Designing an antibody Fv against heat shock protein 15

Our target is heat shock protein 15 from Pseudomonadota, a small RNA-binding protein.

Here is its sequence: MDEQRLDKWLWCTRFLKTRSLAHDTIKAGRVSVNGVTAKPAKTVSVGDEIVINQPPYQFIVQVLGIAAQRVSAPLARTLYAETAASLEARESLAETLRLGHSHEDRTAGKLSKRDRRAREAMKRDSWRESP

And here is our starting Fv: VH: EVQLVESGGGLIQPGGSLRLSCVVSGFTLSNYYMSWIRQAPGKGLEWVSVIYLTGNTYYADSVKGRFTISRDSSQNTLYLQMNSLRAEDTAVYYCARISTEFAAWGQGTLVTVSS VL: DIQMTQSPSPLSASVGDRVTITCQASQDIDDNLNWYQQKPGKAPKLLIHDASSLQAGVPSRFSGSGSGTDFTFTISSLQPEDIATYYCQQVDDKIRTFGGGTKVEIK

Predicted starting complex, target first:
Amino acid sequence: MDEQRLDKWLWCTRFLKTRSLAHDTIKAGRVSVNGVTAKPAKTVSVGDEIVINQPPYQFIVQVLGIAAQRVSAPLARTLYAETAASLEARESLAETLRLGHSHEDRTAGKLSKRDRRAREAMKRDSWRESP
Amino acid sequence: EVQLVESGGGLIQPGGSLRLSCVVSGFTLSNYYMSWIRQAPGKGLEWVSVIYLTGNTYYADSVKGRFTISRDSSQNTLYLQMNSLRAEDTAVYYCARISTEFAAWGQGTLVTVSS
Amino acid sequence: DIQMTQSPSPLSASVGDRVTITCQASQDIDDNLNWYQQKPGKAPKLLIHDASSLQAGVPSRFSGSGSGTDFTFTISSLQPEDIATYYCQQVDDKIRTFGGGTKVEIK
Repeated sequence: MDEQRLDKWLWCTRFLKTRSLAHDTIKAGRVSVNGVTAKPAKTVSVGDEIVINQPPYQFIVQVLGIAAQRVSAPLARTLYAETAASLEARESLAETLRLGHSHEDRTAGKLSKRDRRAREAMKRDSWRESP
Repeated sequence: EVQLVESGGGLIQPGGSLRLSCVVSGFTLSNYYMSWIRQAPGKGLEWVSVIYLTGNTYYADSVKGRFTISRDSSQNTLYLQMNSLRAEDTAVYYCARISTEFAAWGQGTLVTVSS
Repeated sequence: DIQMTQSPSPLSASVGDRVTITCQASQDIDDNLNWYQQKPGKAPKLLIHDASSLQAGVPSRFSGSGSGTDFTFTISSLQPEDIATYYCQQVDDKIRTFGGGTKVEIK
């Protein structure tokens, strides 16, 4: 298997829960392949670089393999390699968000204006196209 | 403002080496695919090399094994190390950031390989 | 590598003429094609991306069309400032190859 549709690959590798959601994510401009925003018909092959924006997180991965169908999480992780920088950024953000969830967070549902600006700046740096 | 400024071109003899630099501003270099593209005098544009977000590099067959693209994110600088230069490598060398809907090019630096 | 075949090269036309430049890809690249204008002594300037979408500030006399393997770039009414060399570039693959270029001259 030399190539696979991007929406199927995202589903097979468990980045998205359903193929329909993967297709919609691509249509929304949240996925790029080799630095170009992907279109629904895009296919991928081993060696391609994929950037997946799932706010607030971003994944930067290289395709290592293609599976014919959706696979278990351990097997899915063998099909791609995430960059160390991408992984560290995601883990650091996850820890920051976890620390922001005190036992009082049940009543604080919305981000402050400052927090929203910080998240929007992070989104611009991570998934904005050219200025 | 996005800017790219190449330097390091000059006159060199066949078999020699040069290192080109491209200092960028207005963006973080390692967040983008960066390319070297060259144009021989009176000729068309030729893609030379690209460095990917992961650091993986790709080269045109005509330069493979002789040229090396690299970057220094702390200095926001892209490099092209050119070894075993040949007369056919004579060209203006551009660094470029090319993505969906956007392309920014430097002004180029001339490399002349001549006896 | 995806080969890009561009024609004609060169091209002579009069002011006011409709100019058509074609580009053919060696394989299906969907609409992942850019068109550039390069004036002498200058770096190339992106005019059209995604085969048909004009960059901001590009005059409406420039247009592009096509998908798959066959693409067309058109200047509806040639102006003196349009003297330049025009290049197509596929951006579908890891290696982003250029067409051979079309030098547009005024008769």

Antibody residues carry H: for heavy or L: for light, numbered sequentially along each chain, while target residues have no prefix. The site combines loop residues N34, G35, V36, T37, K39, K42 and T83 with strand residues including G47, D48, E49 and I60. Every structure and change in binding here is computed, not measured. Each design modifies the current lead, initially our starting Fv.

1. Versus the current lead, H:F102T/L:R96I is predicted to bind worse. H:F102 has no lasting target contact, whereas L:R96 hydrogen-bonds to the backbone of N34, which an isoleucine side chain cannot do. That may matter, but the variant cannot be placed reliably, and we cannot separate the changes.

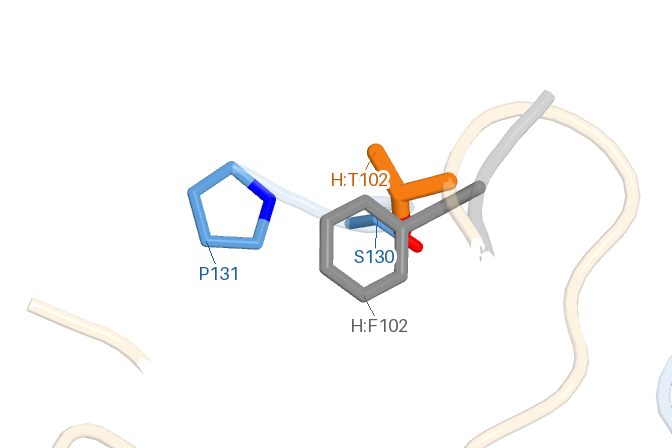
H:F102T is overlaid on the earlier pose near S130 and P131, with the old side chain gray, the new one orange and the target residues blue. These views use one predicted model apiece and draw its polar contacts as dashes; the discussion ignores those that don't recur across predictions.

2. Due to H:Y52F/L:D30S, the modelled interaction is greatly reinforced, and this becomes the current lead. H:F52 lies against N34 and E49 as tyrosine did, while L:S30 gives up a glancing contact with K39. The pose shifts, letting H:Y33 hydrogen-bond to the G35 backbone and H:L53 rest against E49. Better seating may explain the gain, though this design cannot tell us which change is responsible.

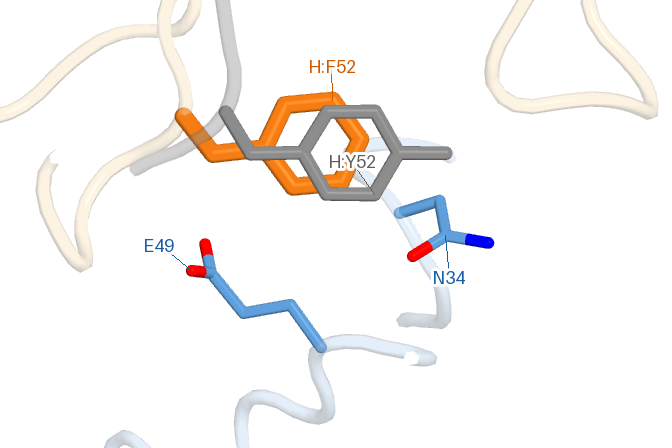
H:Y52F is shown with N34 and E49.

3. Predicted affinity following H:L53R/H:S99T turns out lower, so we keep neither. Arginine retains the backbone hydrogen bond to E49 and contact with I60, but loses leucine's packing against E49 and W127. H:99 also leaves W127 and merely grazes G35. The lost packing may outweigh a new hydrogen bond between H:N56 and Q62.

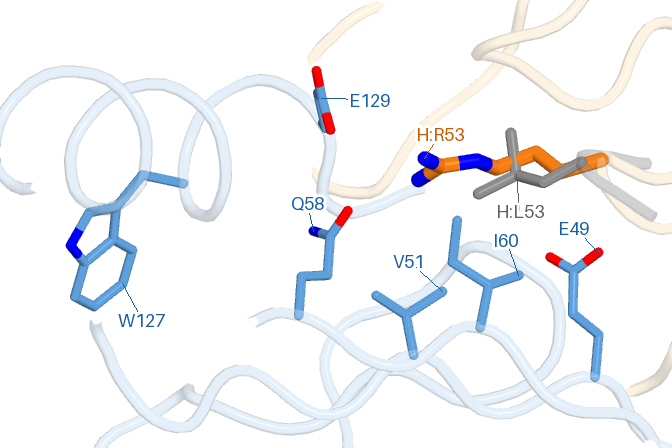
H:L53R appears with nearby residues including E49, I60 and W127.

4. With the current lead as reference, H:E101S comes out better in the prediction, and we carry it forward. Neither glutamate nor serine consistently touches the target, so the contacts do not explain this gain.

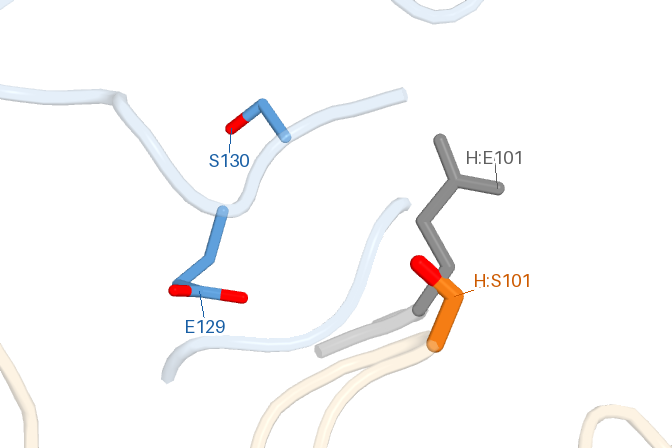
H:E101S is shown near E129 and S130.

5. Against the current lead, H:T54P is expected to bind far worse, and we drop it. Threonine hydrogen-bonds to E49 through backbone and side chain, and leans against T83. With proline, those contacts vanish and the antibody sits differently. Proline has neither a backbone NH nor a hydroxyl to offer a carboxylate, which probably accounts for the loss.

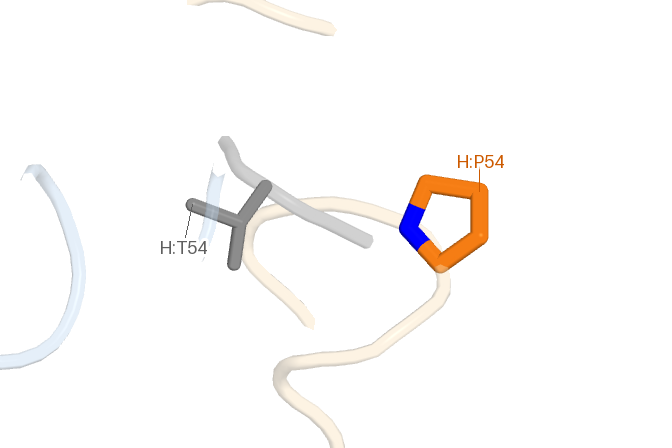
H:T54P is shown with the old binder overlaid on the new pose and no target residue close enough to draw.

6. Due to H:L53F/H:T100V, the predicted interaction is severely undermined, and the current lead stands. No trustworthy pose emerges, so we reason from the old contacts. Valine lacks the hydroxyl that H:T100 offers the T37 backbone, and phenylalanine may crowd leucine's place against E49 and I60. Either or both could be responsible.

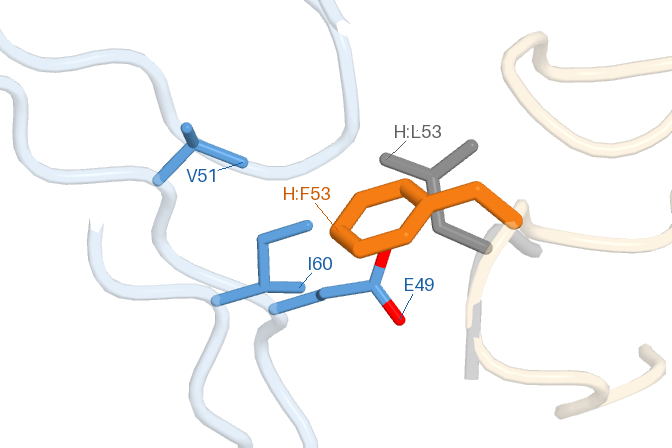
H:L53F is overlaid on the earlier pose beside E49, V51 and I60.

7. Computed affinity following the reversal H:F52Y turns out lower, so phenylalanine stays. Notice that tyrosine keeps the packing against N34 and E49 and even adds a hydrogen bond to N34. Perhaps stripping water from its hydroxyl costs more than that bond repays. This suggests that H:Y52F supplies at least part of the gain in design 2.

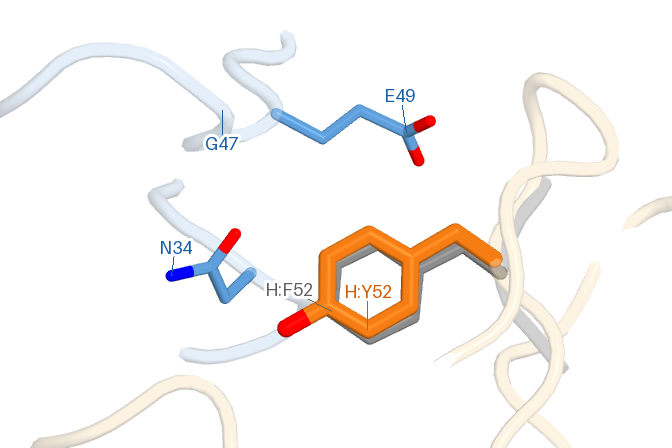
H:F52Y appears with N34, G47 and E49.

8. Set beside the current lead, H:F102W gives worse predicted binding and is left behind. Neither ring holds a stable contact with the target, yet the pose shifts. The bulkier tryptophan may act indirectly, by disturbing the antibody's own packing.

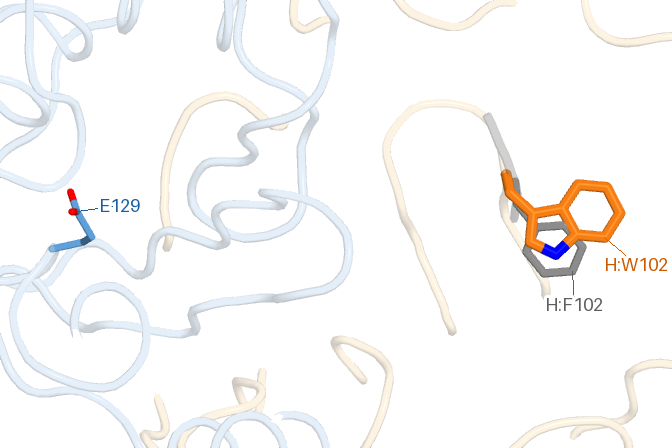
H:F102W is shown near E129.

9. Versus the current lead, L:D31T is predicted to bind better, and we adopt it. A salt bridge with K39 becomes a hydrogen bond. Why might that help? K39 already has an acidic partner in L:D50, so a neutral hydroxyl may satisfy the lysine without crowding negative charges together.

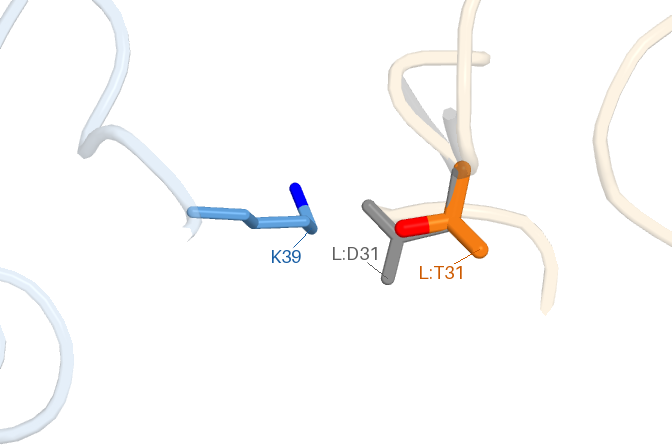
L:D31T is shown with K39.

10. With the reversal H:S101E, the modelled interaction is essentially undisturbed, and serine stays. Again neither residue engages the target, although H:Y32 loses contact with E129. Serine's advantage in design 4 does not reappear in this background, so we should be wary of making it a rule.

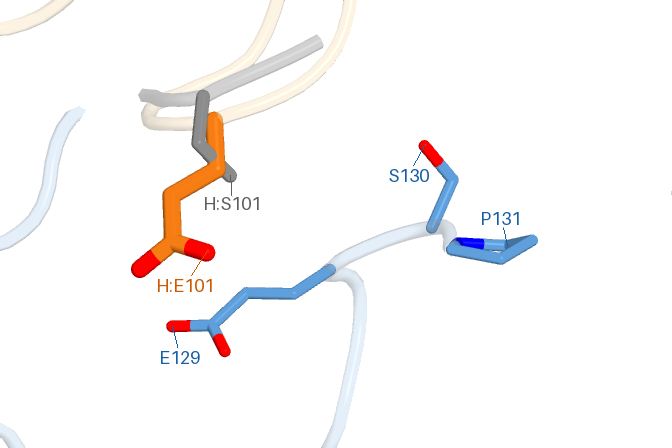
H:S101E appears near E129, S130 and P131.

11. Predicted affinity following H:N56F turns out about unchanged, so we keep asparagine. Its hydrogen bond to Q62 gives way to a ring lying against the same residue, apparently an even trade.

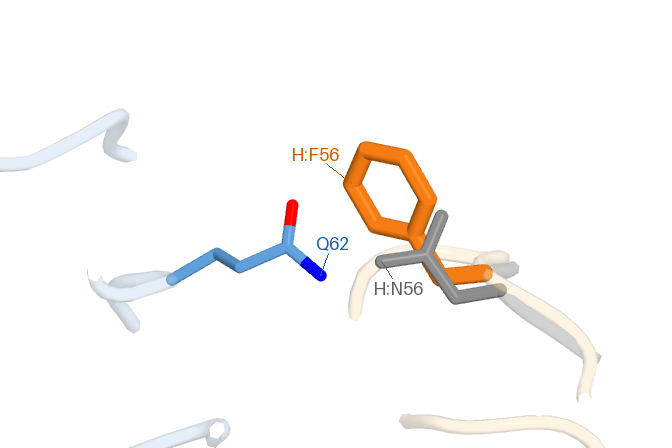
H:N56F is shown with Q62.

12. Taking the current lead as reference, H:L53Y/L:R96K is computed to bind worse, and we discard it. Tyrosine preserves leucine's contacts with E49 and I60 and also reaches V51, while lysine still hydrogen-bonds to the N34 backbone. However, the pose moves and H:Y32 parts from E129. Either change might cause that movement, and extra contact evidently guarantees no gain.

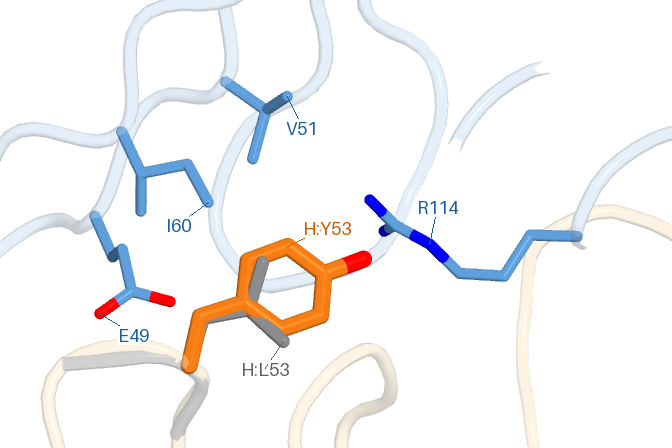
H:L53Y appears with E49, V51, I60 and R114, with the old binder overlaid on the new pose.

13. Versus the current lead, H:F52M is expected to bind about equally well, so phenylalanine remains. Methionine likewise covers N34 and E49. Elsewhere, L:K94 moves its packing from G47 and D48 to N34, and H:Y58 loses its hydrogen bond to the G47 backbone. Nonpolar character seems to matter more at H:52 than an aromatic ring.

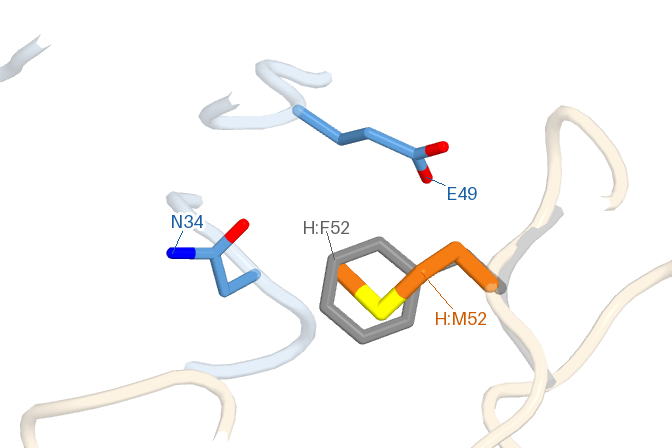
H:F52M is shown with N34 and E49.

14. Due to H:Y32F/H:Y33F, the computed interaction is badly undermined, and both tyrosines stay. H:32 loses contact with R128 and E129. H:F33 still meets N34 and G35, but neither touches E49 nor hydrogen-bonds to it. Taking a donor from that carboxylate is a plausible cause, though the changes are not tested separately.

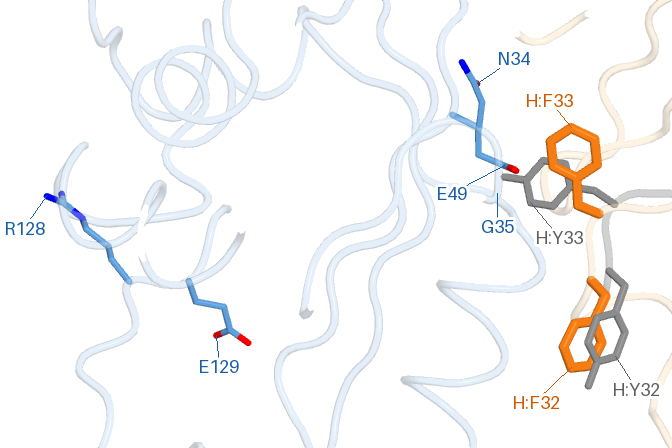
H:Y32F/H:Y33F appears with N34, G35, E49, R128 and E129.

15. Predicted affinity following H:T54S turns out higher, making this the current lead. Serine keeps the backbone and side-chain hydrogen bonds to E49, while shedding threonine's packing against E49 and T83. Together with the proline result, this suggests that hydrogen bonding is what counts, and losing the methyl may ease its geometry.

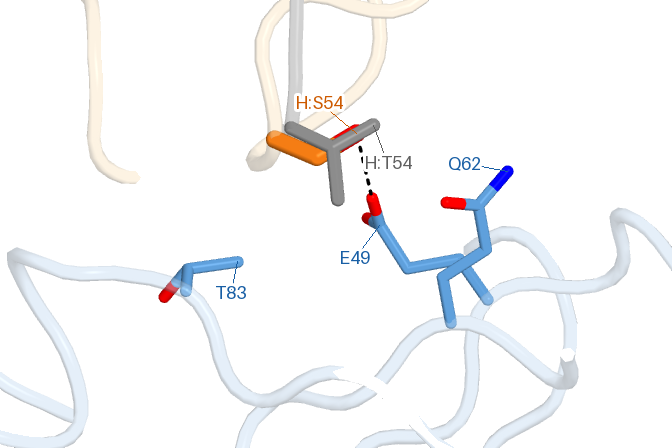
H:T54S is shown with E49, Q62 and T83.

16. Compared with the current lead, H:F102A comes out worse in predicted binding, so we retain phenylalanine. Neither residue has a persistent target contact to explain this. Since larger and smaller replacements both fare worse, phenylalanine may be the size that supports the heavy chain's third binding loop.

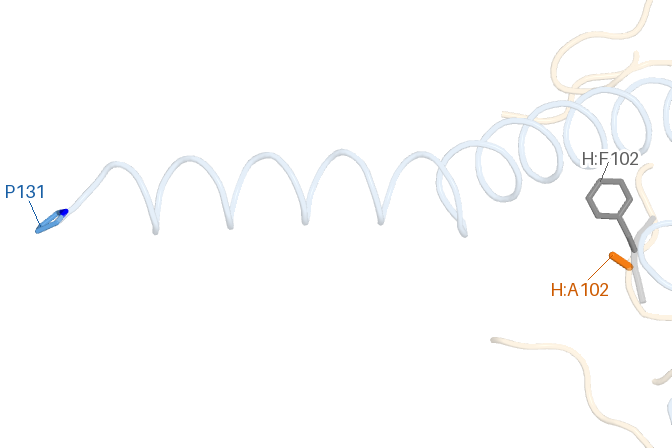
H:F102A is shown near P131.

Our best overall is design 15, which carries H:Y52F/H:T54S/H:E101S/L:D30S/L:D31T. It is predicted to bind far better than the start, with a confidently modelled interface.

Here is its sequence: VH: EVQLVESGGGLIQPGGSLRLSCVVSGFTLSNYYMSWIRQAPGKGLEWVSVIFLSGNTYYADSVKGRFTISRDSSQNTLYLQMNSLRAEDTAVYYCARISTSFAAWGQGTLVTVSS VL: DIQMTQSPSPLSASVGDRVTITCQASQDISTNLNWYQQKPGKAPKLLIHDASSLQAGVPSRFSGSGSGTDFTFTISSLQPEDIATYYCQQVDDKIRTFGGGTKVEIK

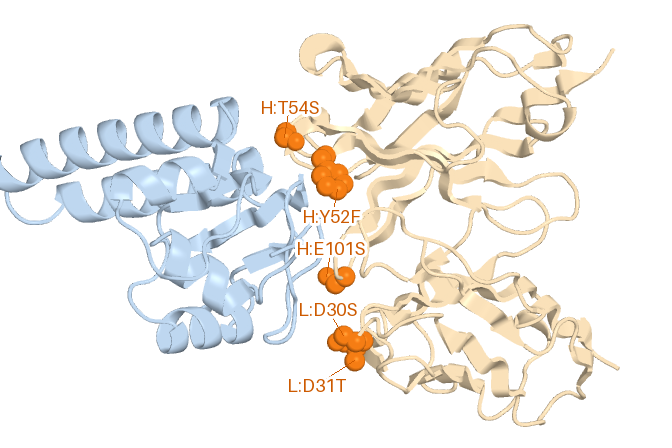
The whole final complex shows the target in pale blue, the binder in pale orange and the side chains that differ from the start as orange spheres.

So what does this target want? The predictions favor hydrogen-bond donors around E49: tyrosine at H:33, the backbone of H:53 and H:54, and a small hydroxyl side chain at H:54. Beside them, they favor nonpolar phenylalanine or methionine at H:52. They also keep leucine at H:53 against I60, threonine at H:100 against T37 and arginine at L:96 against N34, although these, like H:33, are only tested in paired changes.

At K39, they favor neutral, polar threonine at L:31, alongside L:N32 and acidic L:D50. Salt bridges from L:D92 to K42 and L:K94 to D48 also feature in the modelled interface, but remain untested.

The predictions argue against proline at H:54, tyrosine at H:52 and resizing H:F102, even though it makes no lasting target contact. More tentatively, they discourage enlarging H:53 or removing the hydroxyls at H:32, H:33 and H:100.